Researcher: The target is a nuclear transport factor 2 family protein from Phenylobacterium: MRRFILGAALALGCAMPAVAADAEDAAIVAQIERFFGAMRAQDTATLKAILVDDAALTAQRVRPEGVQLRRYVGREWADSVGGQPGLDERVWDPLVMRRGPMAVVWAPYEFRLNGKTTHCGIDVFDMVKIEGAWRIAHLMWTQEPDGCAELKAPPKKR

The starting nanobody, numbered sequentially, is: DVQLVESGGGLVQPGGSLRLSCAASGRTSSIFTMGWFRQAPGKAREFVVAIERDSDQLDAVSLEGRFTISRDNAKNTVYLQINSLRPEDTAVYYCASNRYPILDYNNIAGGMQYWGQGTLVTVSS

In silico complex, binder last:
Amino acid sequence: MRRFILGAALALGCAMPAVAADAEDAAIVAQIERFFGAMRAQDTATLKAILVDDAALTAQRVRPEGVQLRRYVGREWADSVGGQPGLDERVWDPLVMRRGPMAVVWAPYEFRLNGKTTHCGIDVFDMVKIEGAWRIAHLMWTQEPDGCAELKAPPKKR
Amino acid sequence: DVQLVESGGGLVQPGGSLRLSCAASGRTSSIFTMGWFRQAPGKAREFVVAIERDSDQLDAVSLEGRFTISRDNAKNTVYLQINSLRPEDTAVYYCASNRYPILDYNNIAGGMQYWGQGTLVTVSS
């Protein structure tokens, strides 16, 4: 006398991938924030733990005569800056692009030394997931002493 | 706890070349950045060139690439090669070091922790 068709179970399955994607992006951003927290705390061990063993770092400055690059070995850079007090780097509005265990993060940043802003720029993180943890394989950034006002301006509307 | 001693200054003719040396001693394993500065009579000290560990040199734009820094890690020494010398290159040249990367490009001298006593370069006609 009574027949019911229960078709509601499939709708719940479609939400699971979106929640997982948000959680991975949040984990990536949390690792980047942990990296900057380690710089502020002079925590060299955490800086090295987030960098992969052979991480490379590249600073870029545009000068009137062209682009100048400076390259660092990640662990040597971490040994140097991890002991220095007064470092305070902050990012805002990070843009995460992720595919499986690889992500790229584009973020404007401001750098302060002993409370004084010395420059702003763009950070580009090449991230890799290894043994369940997101780590930095390469970090590239621009150094723009005069770029802070433009980079801090509100993003354009669509 | 880093000591820096410059040498190689002297009298040279315009168009010549000169190589300055800066020998580091003490806790030299902590050195990340080394640089050269100069002070002409009656002028402010100015940045010439620096080198960070495992990086290309950073030089002052106004010096037109005539100044090259290099390092010999086995001797804990950096060199300043000065080419095409001009009378306006007459100055006391100072070596400086820091354990950190250059973080304030508008005040490179303010980030330096240790300074040498200087070596005089005189370019005479």

Modeller: All structures and binding outcomes here are computed, and none has been measured.

Researcher: What does F32Y/L58N do to the binder?

Modeller: Predicted affinity falls, so we keep the starting design. F32 in CDR1 rests against target Y72 and S80, while L58 in CDR2 grazes target Q68 and R70. The variant has no reliable pose, leaving the cause open.

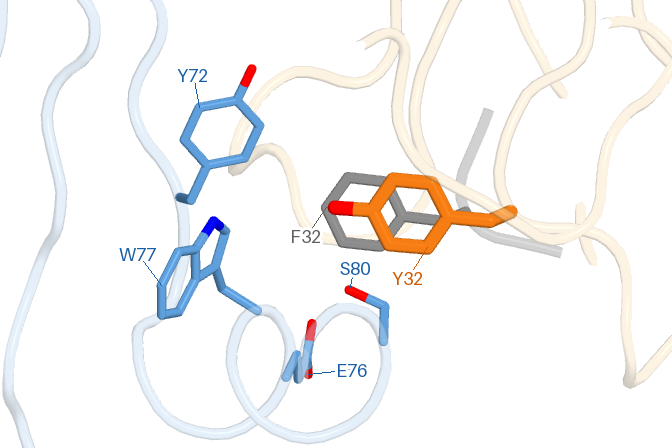
F32Y (old side chain gray, new orange) beside target Y72, E76, W77 and S80 (blue). Throughout, dashed lines are the polar contacts of just the one model drawn; some don't hold up in repeat predictions, and the text doesn't count them.

Researcher: And L58I/I102V?

Modeller: Computed binding is about level, so neither substitution is kept. I58 settles against target R70, and position 102 in CDR3 stays marginal. Binder D59 loses a backbone hydrogen bond to target R63, perhaps offsetting the added packing.

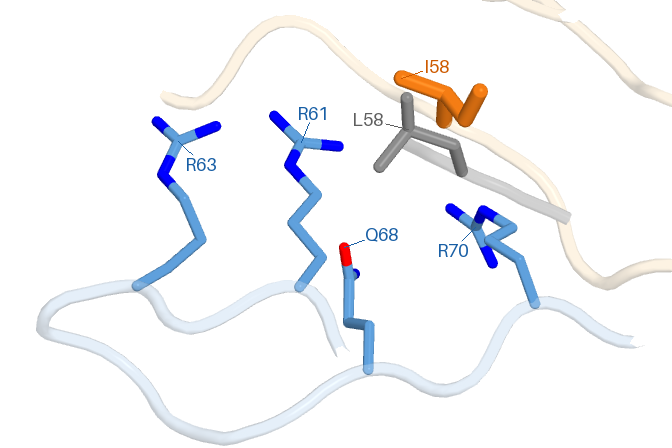
L58I near target R63, Q68 and R70.

Researcher: What about S55D/D104Y?

Modeller: The calculation strongly disfavors it. S55 in CDR2 hydrogen-bonds to the backbone of target R71, and D104 in CDR3 forms a salt bridge with target K116. Tyrosine cannot supply that charge, which may matter, but the variant cannot be placed confidently.

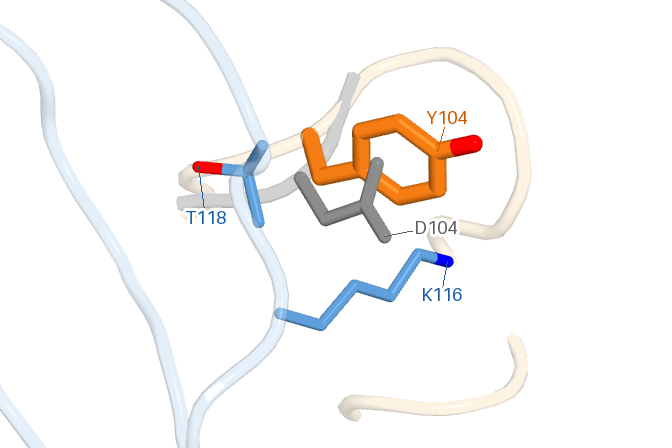
D104Y overlaid on the earlier pose, with target K116 and T118.

Researcher: How does Y105N/N106S fare in CDR3?

Modeller: It is less likely to bind, by the model. Y105 lies against target R61, R70 and Q143, hydrogen-bonding to the last two, whereas N106 only brushes target P145. The new pose is uncertain, but asparagine probably cannot cover the ring's surface.

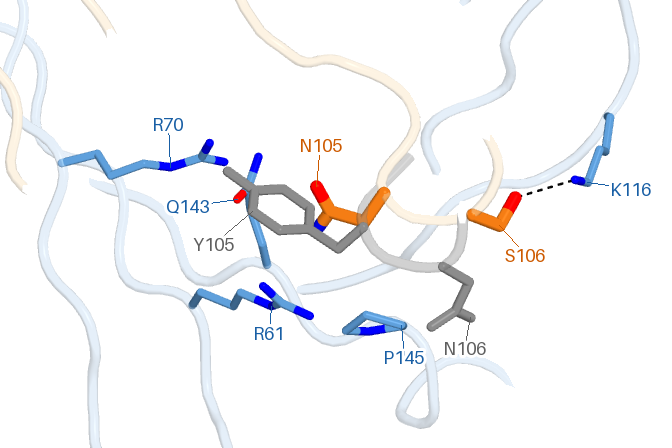
Y105N/N106S with target R61, R70, Q143 and P145.

Researcher: And D104T/Y105H?

Modeller: Computed binding goes down sharply, with no dependable pose. Threonine lacks the charge that pairs with target K116, and histidine offers a smaller ring to target R61 and R70. Either could be responsible.

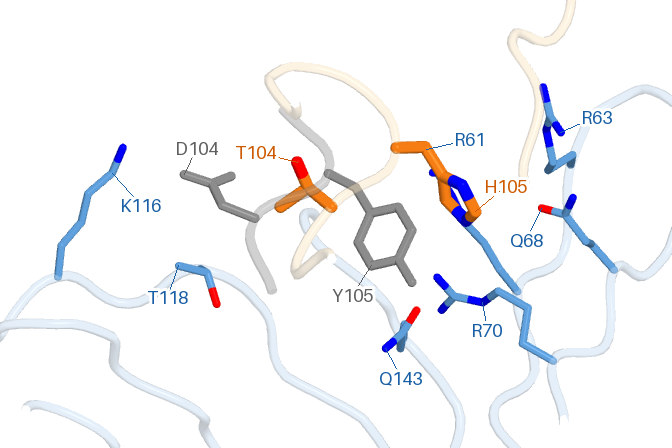
D104T/Y105H overlaid on the earlier pose, with target R61, R70, K116 and Q143.

Researcher: In CDR2, what comes of R53V/S55W?

Modeller: Predicted affinity falls. R53 only skims target R71, Y72 and E76, but S55 sits close to the target backbone. Tryptophan may be too bulky there, although there is no trustworthy pose to confirm it.

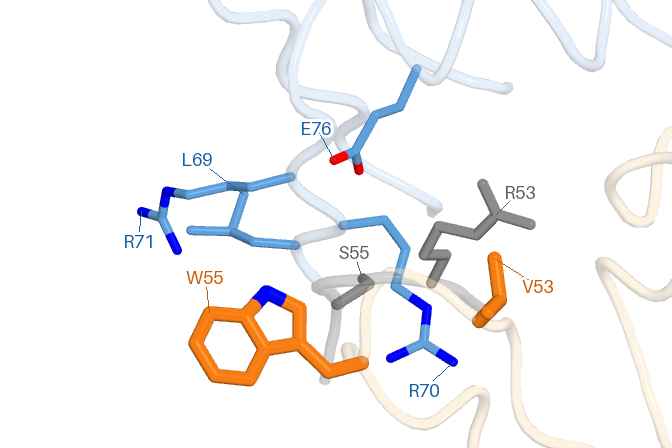
R53V/S55W near target R70, R71 and E76.

Researcher: What happens with L103K/D104V in CDR3?

Modeller: The model makes binding much less likely, so the starting sequence remains the working design. L103 contacts target F111, a nonpolar neighbor that probably suits lysine poorly, and valine cannot form the salt bridge to target K116. The variant's placement is again unresolved.

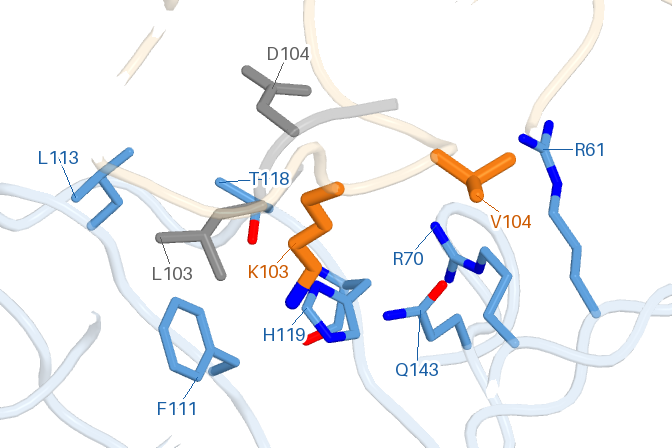
L103K/D104V overlaid on the earlier pose, with target F111, L113 and T118.

Researcher: And D56P/L103Y?

Modeller: Predicted affinity rises, and this becomes the working design. Where leucine packed against target F111 alone, Y103 also reaches target V81, Q84 and L87 and hydrogen-bonds to Q84. Its backbone bond moves from target T118 to H119. In CDR2, P56 gives up a salt bridge to target R71. Fuller packing by a ring with a polar tip plausibly explains the gain, though the substitutions are not separated.

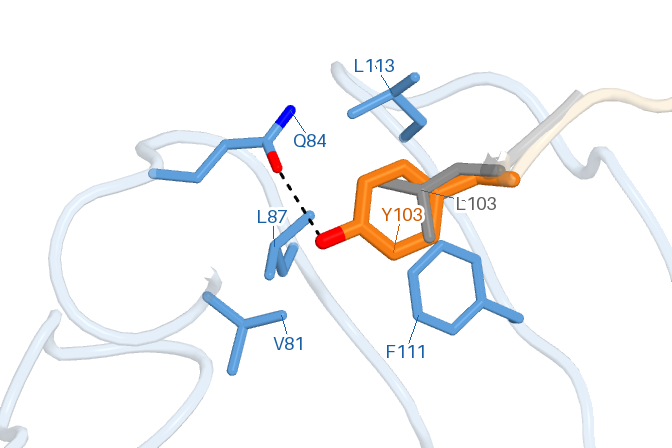
L103Y among target V81, Q84, L87 and F111.

Researcher: On that background, what does F32Y/I102L do?

Modeller: Computed binding drops steeply, and the pair is discarded. Y32 keeps target S80 but loses Y72, while L102 hardly reaches the target. Binder S55, R99 and P101 each lose a contact too. Both steps containing F32Y are disfavored, suggesting the added hydroxyl fits poorly, though neither isolates it.

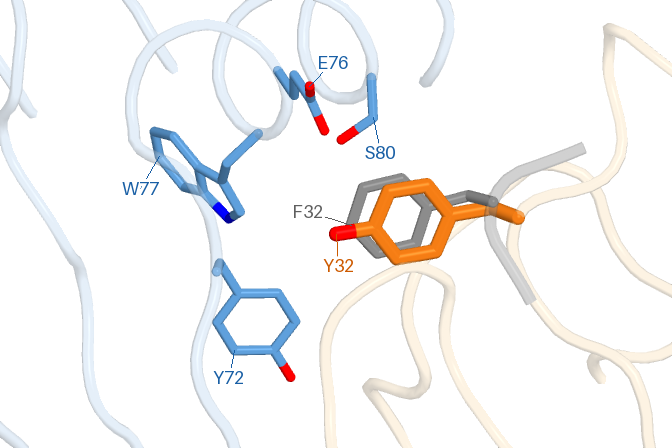
F32Y with target Y72, E76, W77 and S80.

Researcher: How about S55N/P101V?

Modeller: The calculation favors it, and both carry forward. N55 keeps the hydrogen bond to the backbone of target R71 and adds packing against target R70. In CDR3, V101 meets target Y72, where proline met V81. Binder R53 gains a salt bridge to target E76, and binder R99 and Y100 bond to the target backbone at G82 and G83, although some other contacts lapse. The benefit may be spread across both loops.

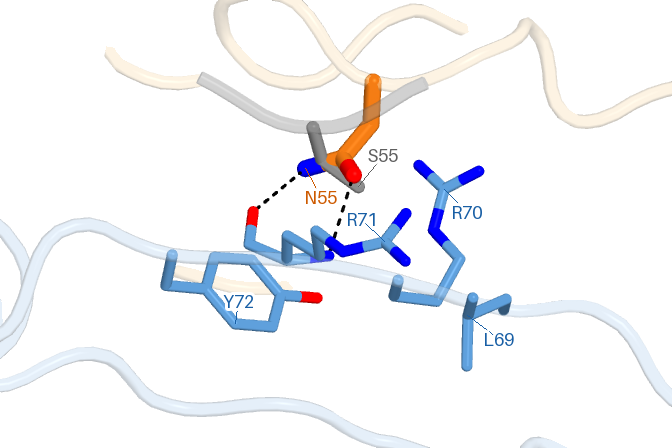
S55N beside target L69, R70, R71 and Y72.

Researcher: What of Y100L/I102L in CDR3?

Modeller: Predicted affinity falls, so the working design stands. L100 still touches target Q84 but loses the packing and hydrogen bond at target G83, a possible cause. Position 102 has no stable target contact either way.

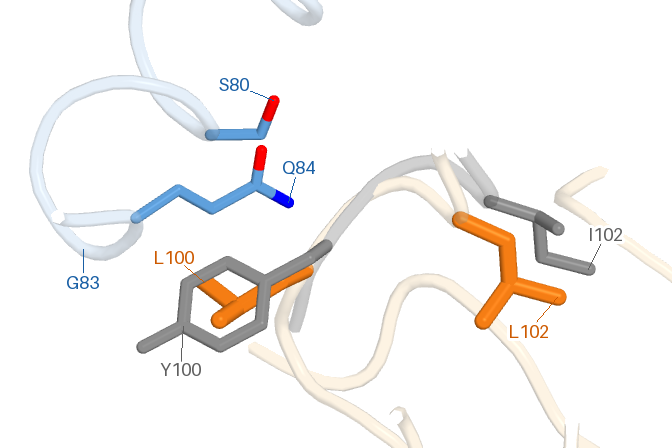
Y100L/I102L with target S80, G83 and Q84.

Researcher: And Y100G/N106D?

Modeller: Computed binding goes up, and both are kept. Glycine also gives up the bond to target G83, but binder Q113 now bonds there, and the backbone of binder V101 bonds to target Q84. The new bonds from binder R53 and R99 disappear, and D106 still just grazes target P145. Glycine's flexibility may let the loop settle as leucine cannot, though D106 could contribute.

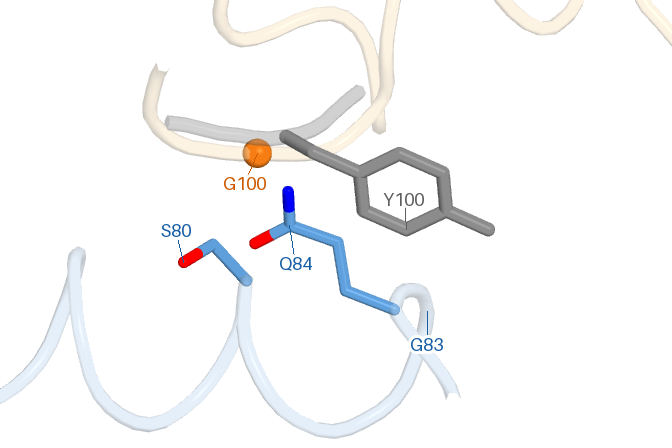
Y100G near target S80, G83 and Q84.

Researcher: What does N98S/A109E do, also in CDR3?

Modeller: It is more likely to bind, by the model, and becomes the working design. N98 only brushed target Q84, and neither new residue steadily touches the target, so the contacts do not explain this.

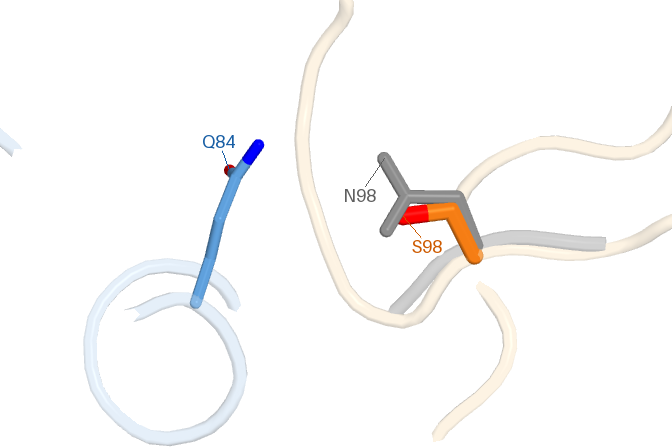
N98S with target Q84.

Researcher: How does Y103P/D104P fare?

Modeller: Predicted affinity falls a long way, and neither is kept. By now Y103 packs against target Q84, L87 and F111 and hydrogen-bonds to target W77, H119 and Q143, while D104 rests on target T118. With the prolines the pose shifts: P103 meets target R61 and L113, and P104 meets target F111 and H119. These contacts probably cannot replace the aromatic ring, and proline also constrains the backbone and lacks an amide hydrogen.

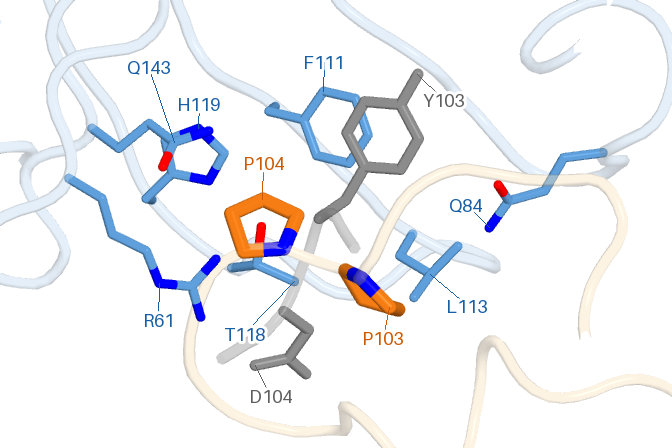
Y103P/D104P among target R61, F111, L113 and H119.

Researcher: And P56D/G100Y, which restores two starting residues?

Modeller: The calculation disfavors it. D56 keeps proline's backbone bond to target R70, without recovering the salt bridge to R71. Y100 regains its bond to target G83, but binder V101 and Q113 lose theirs. That fits a preference for glycine at 100, without excluding a role for position 56.

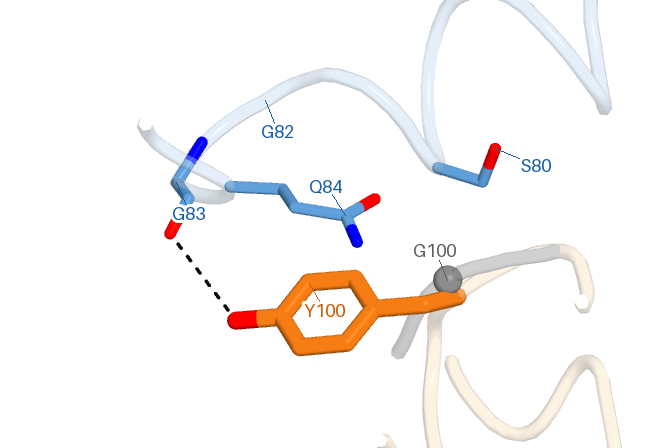
G100Y beside target S80, G82, G83 and Q84.

Researcher: Which design is best overall?

Modeller: The one carrying S55N/D56P/N98S/Y100G/P101V/L103Y/N106D/A109E, with a confidently modelled interface and predicted affinity far above the start: DVQLVESGGGLVQPGGSLRLSCAASGRTSSIFTMGWFRQAPGKAREFVVAIERDNPQLDAVSLEGRFTISRDNAKNTVYLQINSLRPEDTAVYYCASSRGVIYDYDNIEGGMQYWGQGTLVTVSS

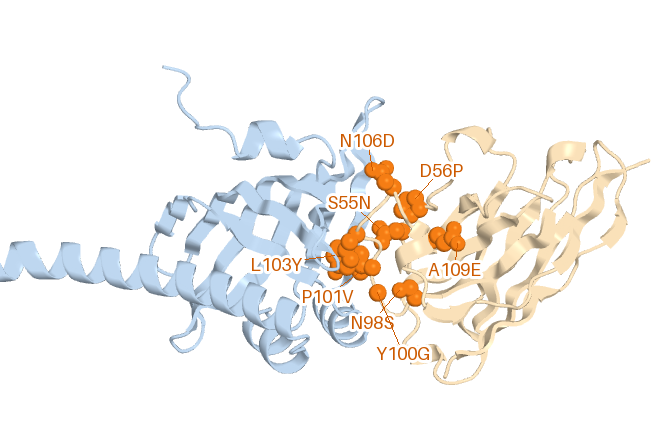
The final complex, with the target pale blue, the binder pale orange and substituted side chains as orange spheres.

Researcher: What does this target want from a binder?

Modeller: The predictions favor three aromatic anchors: Y103 against target Q84, L87 and F111, Y105 against target R61 and Q143, and F32 against target Y72, E76 and S80. In CDR2 they favor complementary charges, with E52 pairing with target R70 and R53 again pairing with target E76 in the final model. A compact, neutral polar residue at 55 suits the backbone of target R71. Flexible G100 and nonpolar V101 appear to suit the surface around target Y72 and Q84.

Designs with Y32, acidic or bulky residues at 55, lysine or proline at 103, or smaller residues at 105 are disfavored, as is every design replacing binder D104. Because all substitutions come in pairs, these preferences for single positions remain inferences.